Researcher: The target is an acyl carrier protein from Pseudobdellovibrionaceae: MNQYSTQVVDIVNNILHEKFEVPKDALVPTANLKEDLQLDSLDFVDMFILLEQETGKNPQNVDFMKIKNLGDIYQLVSELTVQETVN

The starting antibody Fv has heavy (HC) and light (LC) chains, each numbered sequentially: VH: QVQLVQSGAEVKKPGSSVKVSCKSSGGSIYYAYISWVRQAPGQGLDWMGGILPVFDERAYAQKFQGRVTISADIFSNTAYMELNSLTSEDTAVYFCARPPEPLPRSVMDVWGQGTTVTVSS VL: QSALTQPPAVSGTPGQRVTISCSGSDSNFVRAGVNWYQQFPGTAPKLLIYSNNKRASVVPDRFSGSKSGTSASLAISGLQSEDEAEYYCAAKRPGTLNNVFGGGTQLTVL

Predicted complex (target, then binder):
Amino acid sequence: MNQYSTQVVDIVNNILHEKFEVPKDALVPTANLKEDLQLDSLDFVDMFILLEQETGKNPQNVDFMKIKNLGDIYQLVSELTVQETVN
Amino acid sequence: QVQLVQSGAEVKKPGSSVKVSCKSSGGSIYYAYISWVRQAPGQGLDWMGGILPVFDERAYAQKFQGRVTISADIFSNTAYMELNSLTSEDTAVYFCARPPEPLPRSVMDVWGQGTTVTVSS
Amino acid sequence: QSALTQPPAVSGTPGQRVTISCSGSDSNFVRAGVNWYQQFPGTAPKLLIYSNNKRASVVPDRFSGSKSGTSASLAISGLQSEDEAEYYCAAKRPGTLNNVFGGGTQLTVL
């Protein structure tokens, strides 16, 4: 079962491509954010601010130390977009 | 309105250390990249390092690696820069700077007033 | 030699357009967002341009920035005597948290 909706993937990939100039063919879930996509911690903060603007959700208690691959970002955004109704 | 207020001028002897504070009034420093920049008399701007408190992550320019320690206290909303083993070449004005709200985090938009450190006997 | 290189001085007369160059020696600066700062003697620097070409708040539109490859440029049109100052380019190295300043350019208005 795919944990990532097409909407989540499209939101994240569009930000990375349009705002951070990451090539579309590099955007695979196993890509290492620092080594493969050359994103640093400041890029992550900027990206999360842009994600908050796009989704209307404010991430809280995020362990940024555990975010290493693009798939980790998809999972985080999926959790933000699903939180509204789960008990 | 975000402002950065630095500690006052200091006169130091060679071989000693200095610790400069930079308090942010308005705007939490938690998501800010706080930079430290110095300027010796008649010289250009020299980036020393920075801290990103959300990740507890620091960077230092190679020239200062091993002599500078940058830290932050989120509760007091204050960043610190400590420079050790001072020589007369460390005589300079030391600035802190932080990014605008909300973006981009890497830009130095708000600057402190500067702290003059004089190293002489 | 991964520093940003600026000319040490430029000059112009009131009303003219002047440009200040900023060249990165490292190919990684192709992706860097270049910022420009103005500094008057005895004061803290003031941000003019960020992300290559975006003006900071309340900066007149006669200040503009551009970038091509590893080379960036600050342009000042309609030069005024109060533009006489030191100008610095700066960039964060992509993939790191390290910033670097150019050596600075003294603008003289004749």

Modeller: Every structure and effect described here comes from computational prediction rather than measurement.

Researcher: The first step is HC L103S with LC L97V. Does that do anything to binding?

Modeller: Yes, it is predicted to weaken it, so the starting design remains the baseline. HC L103 lies against target D46, I49 and L50, and LC L97 against target D40 and L42. With both shortened, the antibody cannot be placed reliably. Lost packing is a plausible cause, but neither substitution can be singled out.

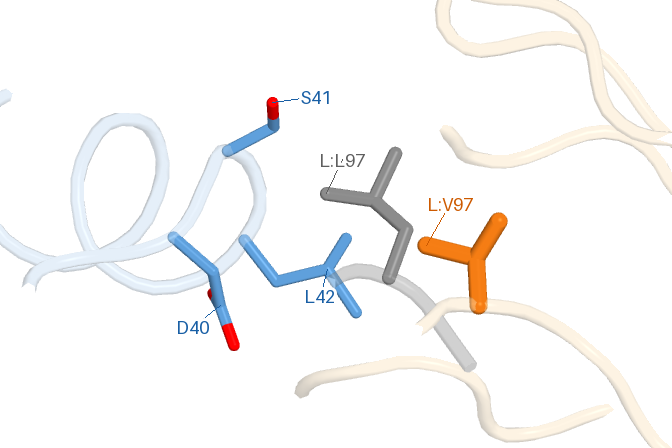
LC L97V near target D40, S41 and L42, with the old side chain gray, the new one orange and target residues blue. In every panel, a dashed line is a polar contact in that particular model; the text counts only contacts that most of the models share.

Researcher: Is LC V30E a tighter or a looser binder than the baseline?

Modeller: Neither; predicted affinity is about the same, and it is not kept. Neither valine nor glutamate makes a lasting contact with the target from this CDR-L1 position.

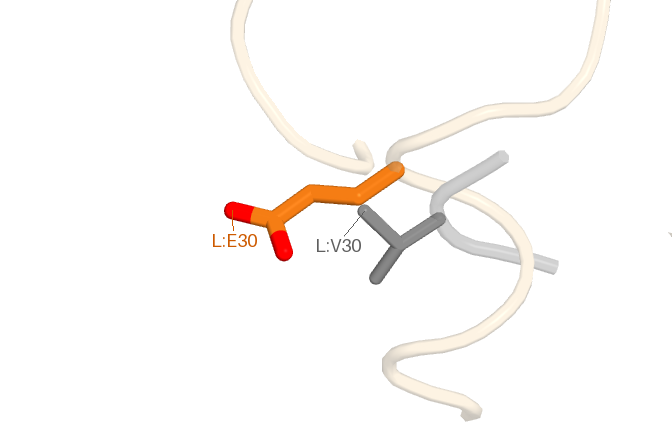
LC V30E, with no target residue close enough to draw.

Researcher: How would you classify HC P102G with LC A56P?

Modeller: As affinity-enhancing in the prediction, making it the new baseline. In CDR-H3, proline grazes target I49 and Q53, while glycine grazes only I49. LC position 56 has no consistent contact either way. Glycine may free the loop to settle differently, but the contacts do not explain the gain.

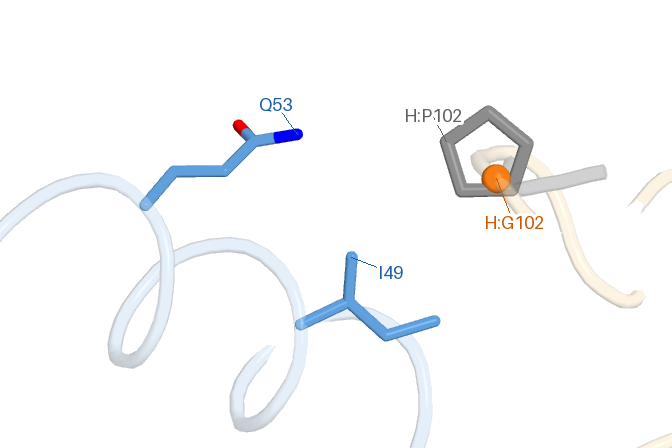
HC P102G near target I49 and Q53.

Researcher: Does HC Y31R/P100G/R105A with LC N99T damage the interface?

Modeller: No, it is expected to benefit binding, and all four carry forward. In CDR-H1, HC R31 keeps the tyrosine's packing against target F64 and adds a hydrogen bond to the backbone of target P59. HC A105 retains the backbone hydrogen bond to target D46, which needs no long side chain, while its packing shifts from target V45, D46 and I49 to L42 and V45. The other two positions make no regular contact. The added bond may help, though no substitution is tested alone.

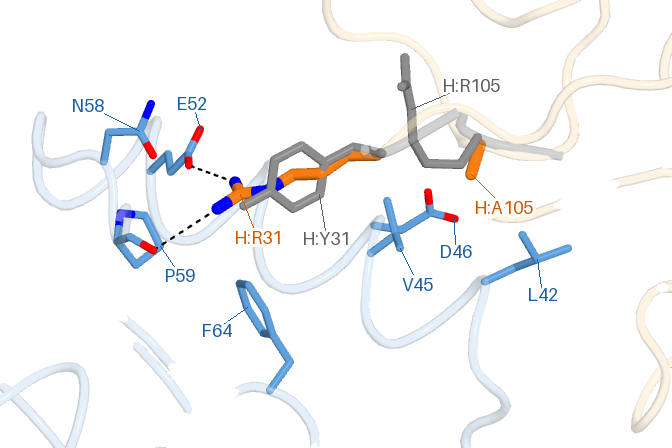
HC R105A and Y31R, with target residues including L42, V45, D46, P59 and F64.

Researcher: Does HC Y33L/F55M affect binding at all?

Modeller: Not really; it is modelled as neutral, and the baseline stands. HC L33 rests on target L42 as the tyrosine does. In CDR-H2, methionine keeps the phenylalanine's contacts with target S41, F44 and F64, losing M65. Both positions seem to tolerate a nonaromatic hydrophobic side chain.

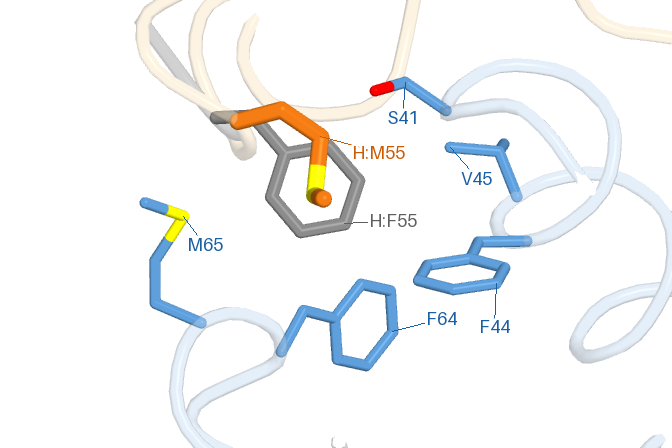
HC F55M near target S41, F44, F64 and M65.

Researcher: Is LC K92S/T96Y tighter or looser than the baseline?

Modeller: Looser, by prediction, so it is dropped. LC K92 in CDR-L3 forms a salt bridge with target D40 and leans on L42; the short, uncharged serine does neither. LC position 96 only brushes target D40 before and after, making the lost lysine the likelier cause.

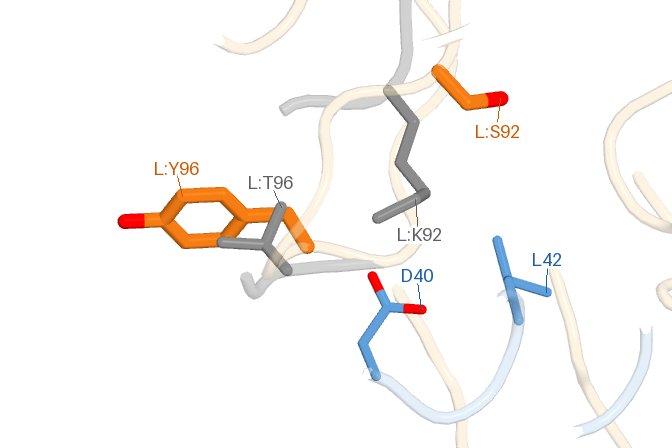
LC K92S/T96Y near target D40 and L42.

Researcher: Is HC Y33F/F55H/L103I/S106E affinity-enhancing, affinity-reducing or neutral?

Modeller: It is computed to be affinity-reducing and is set aside. HC H55 keeps target S41 but loses F44, F64 and M65, and HC R31 also comes off F64. HC F33 still meets target L42, HC E106 still skims it, and HC I103 loses a faint touch on target I49. Histidine may be too polar for the hydrophobic patch, though the other changes could contribute.

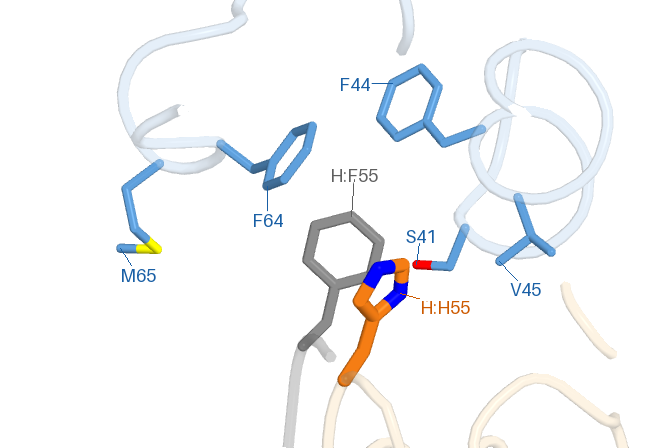
HC F55H near target S41, F44, F64 and M65.

Researcher: Can you tell me whether HC R31I/V54T/P104N/S106F harms the interface?

Modeller: Yes, predicted binding suffers, so the baseline stays. HC I31 only grazes target V45, giving up the arginine's bond to P59 and packing on F64. HC T54 keeps its contact with target F64. Packing grows elsewhere: HC N104 on target D46, HC F106 on L42, HC Y30 on F64 and LC L97 on D40. Those gains may fail to offset the lost arginine.

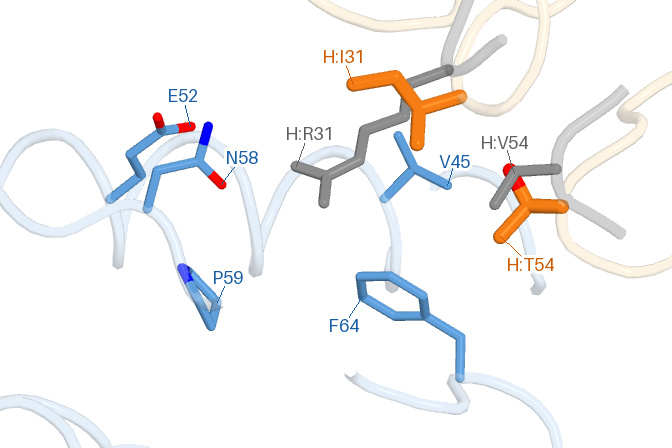
HC R31I/V54T, with target residues including V45, P59 and F64.

Researcher: Does HC L52M/V54A/A105L with LC R31I change binding?

Modeller: Yes, it greatly weakens modelled binding and is discarded. HC M52 trades target V45 for L42, and HC A54 no longer reaches target F64. HC R31 also loses F64, and HC F55 loses target F44 and M65. HC L105 keeps the alanine's contacts, LC I31 gains a light touch on target E21, and LC K92 adds a salt bridge to target D43. Together, the changes appear to loosen the hold around target F64.

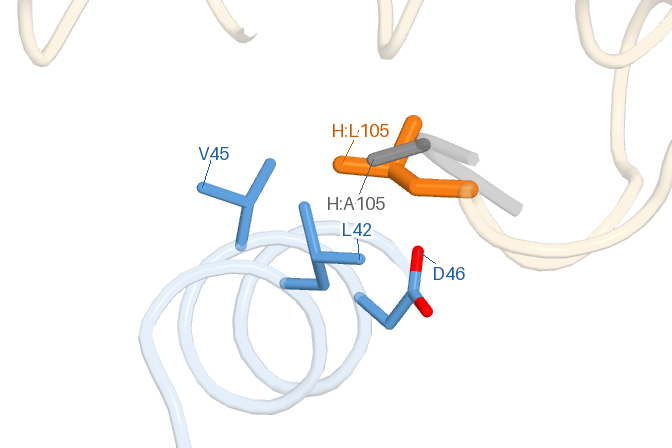
HC A105L near target L42, V45 and D46.

Researcher: Is HC R31F/Y33Q/L52F with LC G95F a tighter or a looser binder?

Modeller: Looser in the prediction, and it is not adopted. HC F31 meets target V45 and F64 but cannot make the arginine's hydrogen bond. HC Q33 scarcely reaches target L42, and HC A105 loses V45. Meanwhile, HC F52 and S106 gain packing on target L42, and LC F95 lies against target K34, Q38 and D40, with a backbone bond to D40. Again, added contacts apparently do not replace the lost ones.

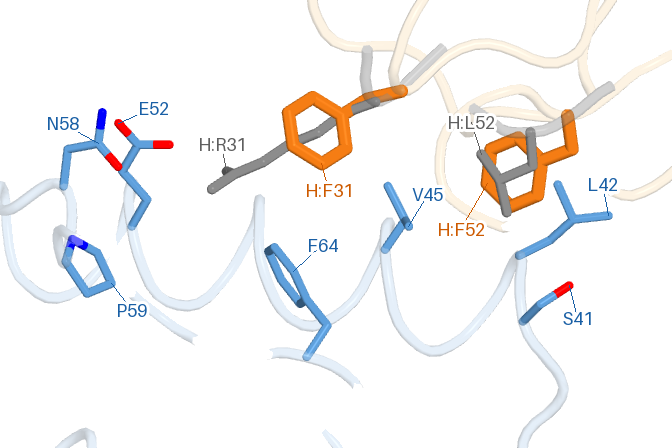
HC R31F/L52F, with target residues including S41, L42, V45, P59 and F64.

Researcher: Which class does HC E57S with LC L97D fall into?

Modeller: Affinity-reducing, as computed, leaving the baseline unchanged. The hydrogen bond from HC E57 to target S41 fades to a marginal contact with serine. LC D97 still sits on target L42 but brings a negative charge near target D40, and HC A105 loses target V45. Both the missing bond and charge repulsion could matter.

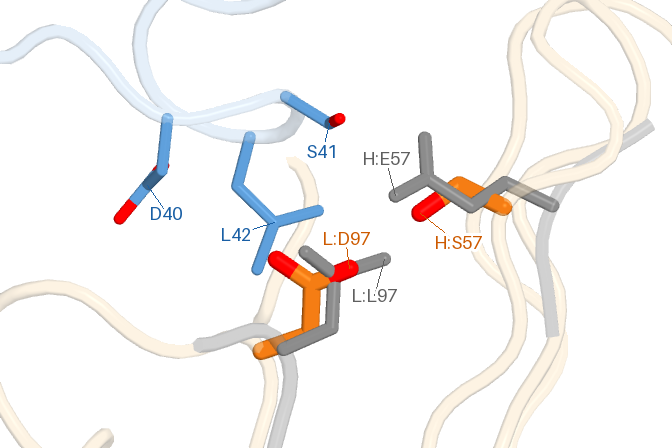
LC L97D and HC E57S near target D40, S41 and L42.

Researcher: Would HC E57W/P104T damage the interface?

Modeller: Yes, binding is expected to suffer badly, so it is rejected. In the baseline, HC E57 bonds to target S41 and HC P104 just reaches target D46. The variant has no dependable placement, so its contacts are unknown. Bulky tryptophan may fit poorly at the glutamate's polar site.

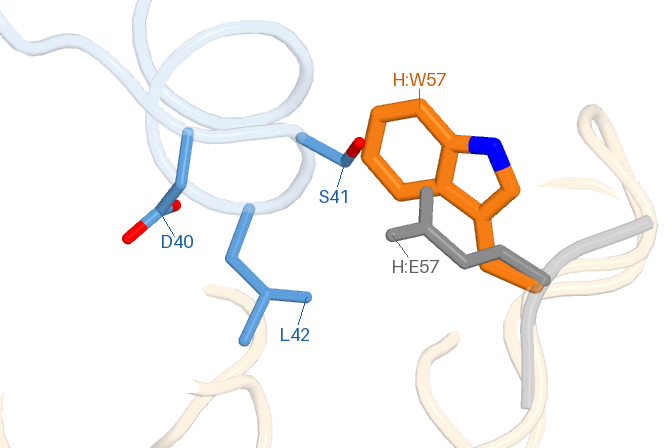
HC E57W near target D40, S41 and L42, with the variant laid onto the earlier design's pose.

Researcher: Does LC N28D do anything to binding?

Modeller: Not really; it is predicted to be neutral and is left out. Neither side chain engages the target consistently, so the added charge probably has little to act on.

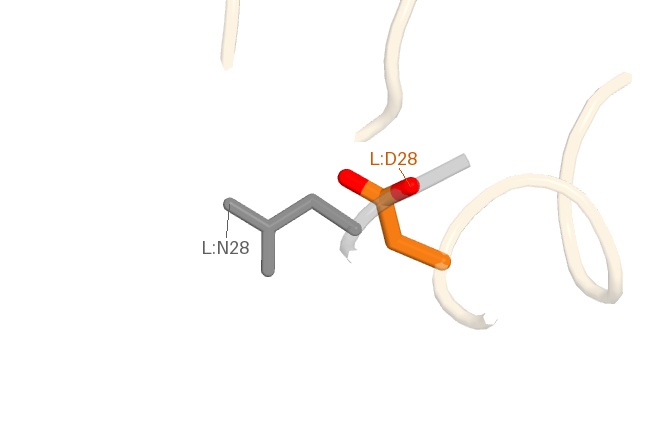
LC N28D, with no target residue near enough to show.

Researcher: Relative to the baseline, is HC S106T tighter or looser?

Modeller: Tighter, by prediction, and it becomes the baseline. Serine and threonine both only skim target L42. Elsewhere, LC L97 gains packing on target D40 and HC A105 loses target V45. The branched threonine may adjust the shape of CDR-H3, but its own contacts do not explain the gain.

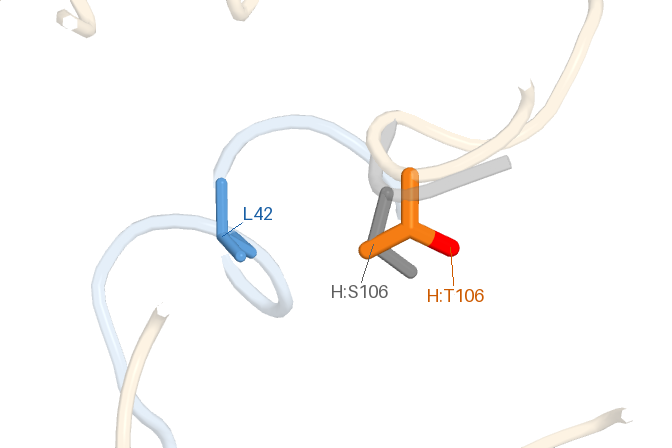
HC S106T near target L42.

Researcher: How do you classify HC L52G/F55I?

Modeller: As strongly affinity-reducing in the prediction, so it is not kept. Glycine removes the packing of HC L52 on target S41 and V45. HC I55 meets target S41, V45 and F64 but misses F44 and M65. HC R31 also loses its packing on target F64, and LC K92 on L42. Removing hydrophobic bulk from CDR-H2 seems to unsettle the wider interface.

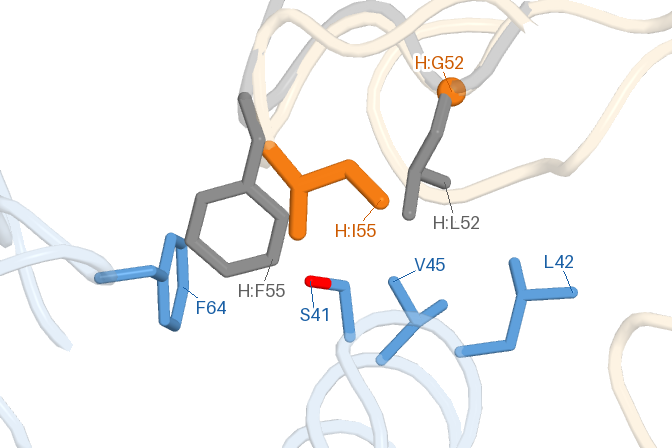
HC L52G/F55I near target S41, L42, V45 and F64, with the old binder laid onto the new pose.

Researcher: Which design is best overall?

Modeller: The one carrying HC Y31R/P100G/P102G/R105A/S106T and LC A56P/N99T. Its predicted binding is far better than the starting design's, with moderate confidence in the interface: VH: QVQLVQSGAEVKKPGSSVKVSCKSSGGSIYRAYISWVRQAPGQGLDWMGGILPVFDERAYAQKFQGRVTISADIFSNTAYMELNSLTSEDTAVYFCARPGEGLPATVMDVWGQGTTVTVSS VL: QSALTQPPAVSGTPGQRVTISCSGSDSNFVRAGVNWYQQFPGTAPKLLIYSNNKRPSVVPDRFSGSKSGTSASLAISGLQSEDEAEYYCAAKRPGTLNTVFGGGTQLTVL

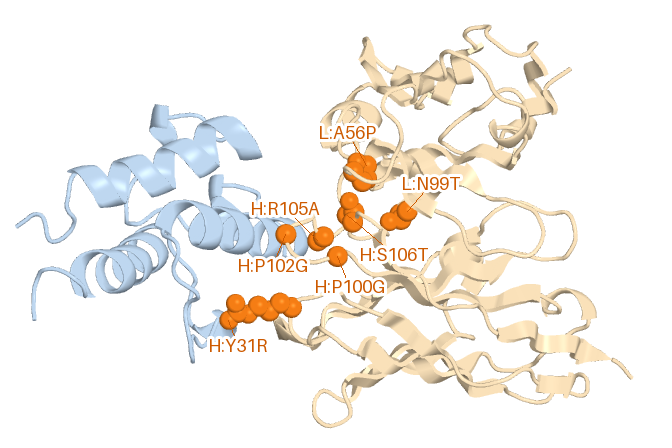
The final complex, with the target pale blue, the binder pale orange and side chains that differ from the start as orange spheres.

Researcher: What does this target want from a binder?

Modeller: The predictions favor hydrophobic cover for its helices, supported by specific polar contacts. HC F55 spans target S41, F44, F64 and M65, HC L52 covers S41 and V45, and HC Y33 and LC L97 meet L42. Leucine at HC 33 with methionine at HC 55 is tolerated.

The favored polar partners are HC R31 for the target P59 backbone, HC E57 for target S41, LC K92 for target D40, and a backbone bond between HC A105 and target D46. LC R31 also forms a salt bridge with target E21 in the final complex. Threonine is favored over serine at HC 106, the only gain traced to a single substitution.

The predictions argue against stripping bulk from CDR-H2, making HC 55 polar, placing an acid beside target D40, or trading those polar partners for extra packing. These cautions are inferred from combined substitutions.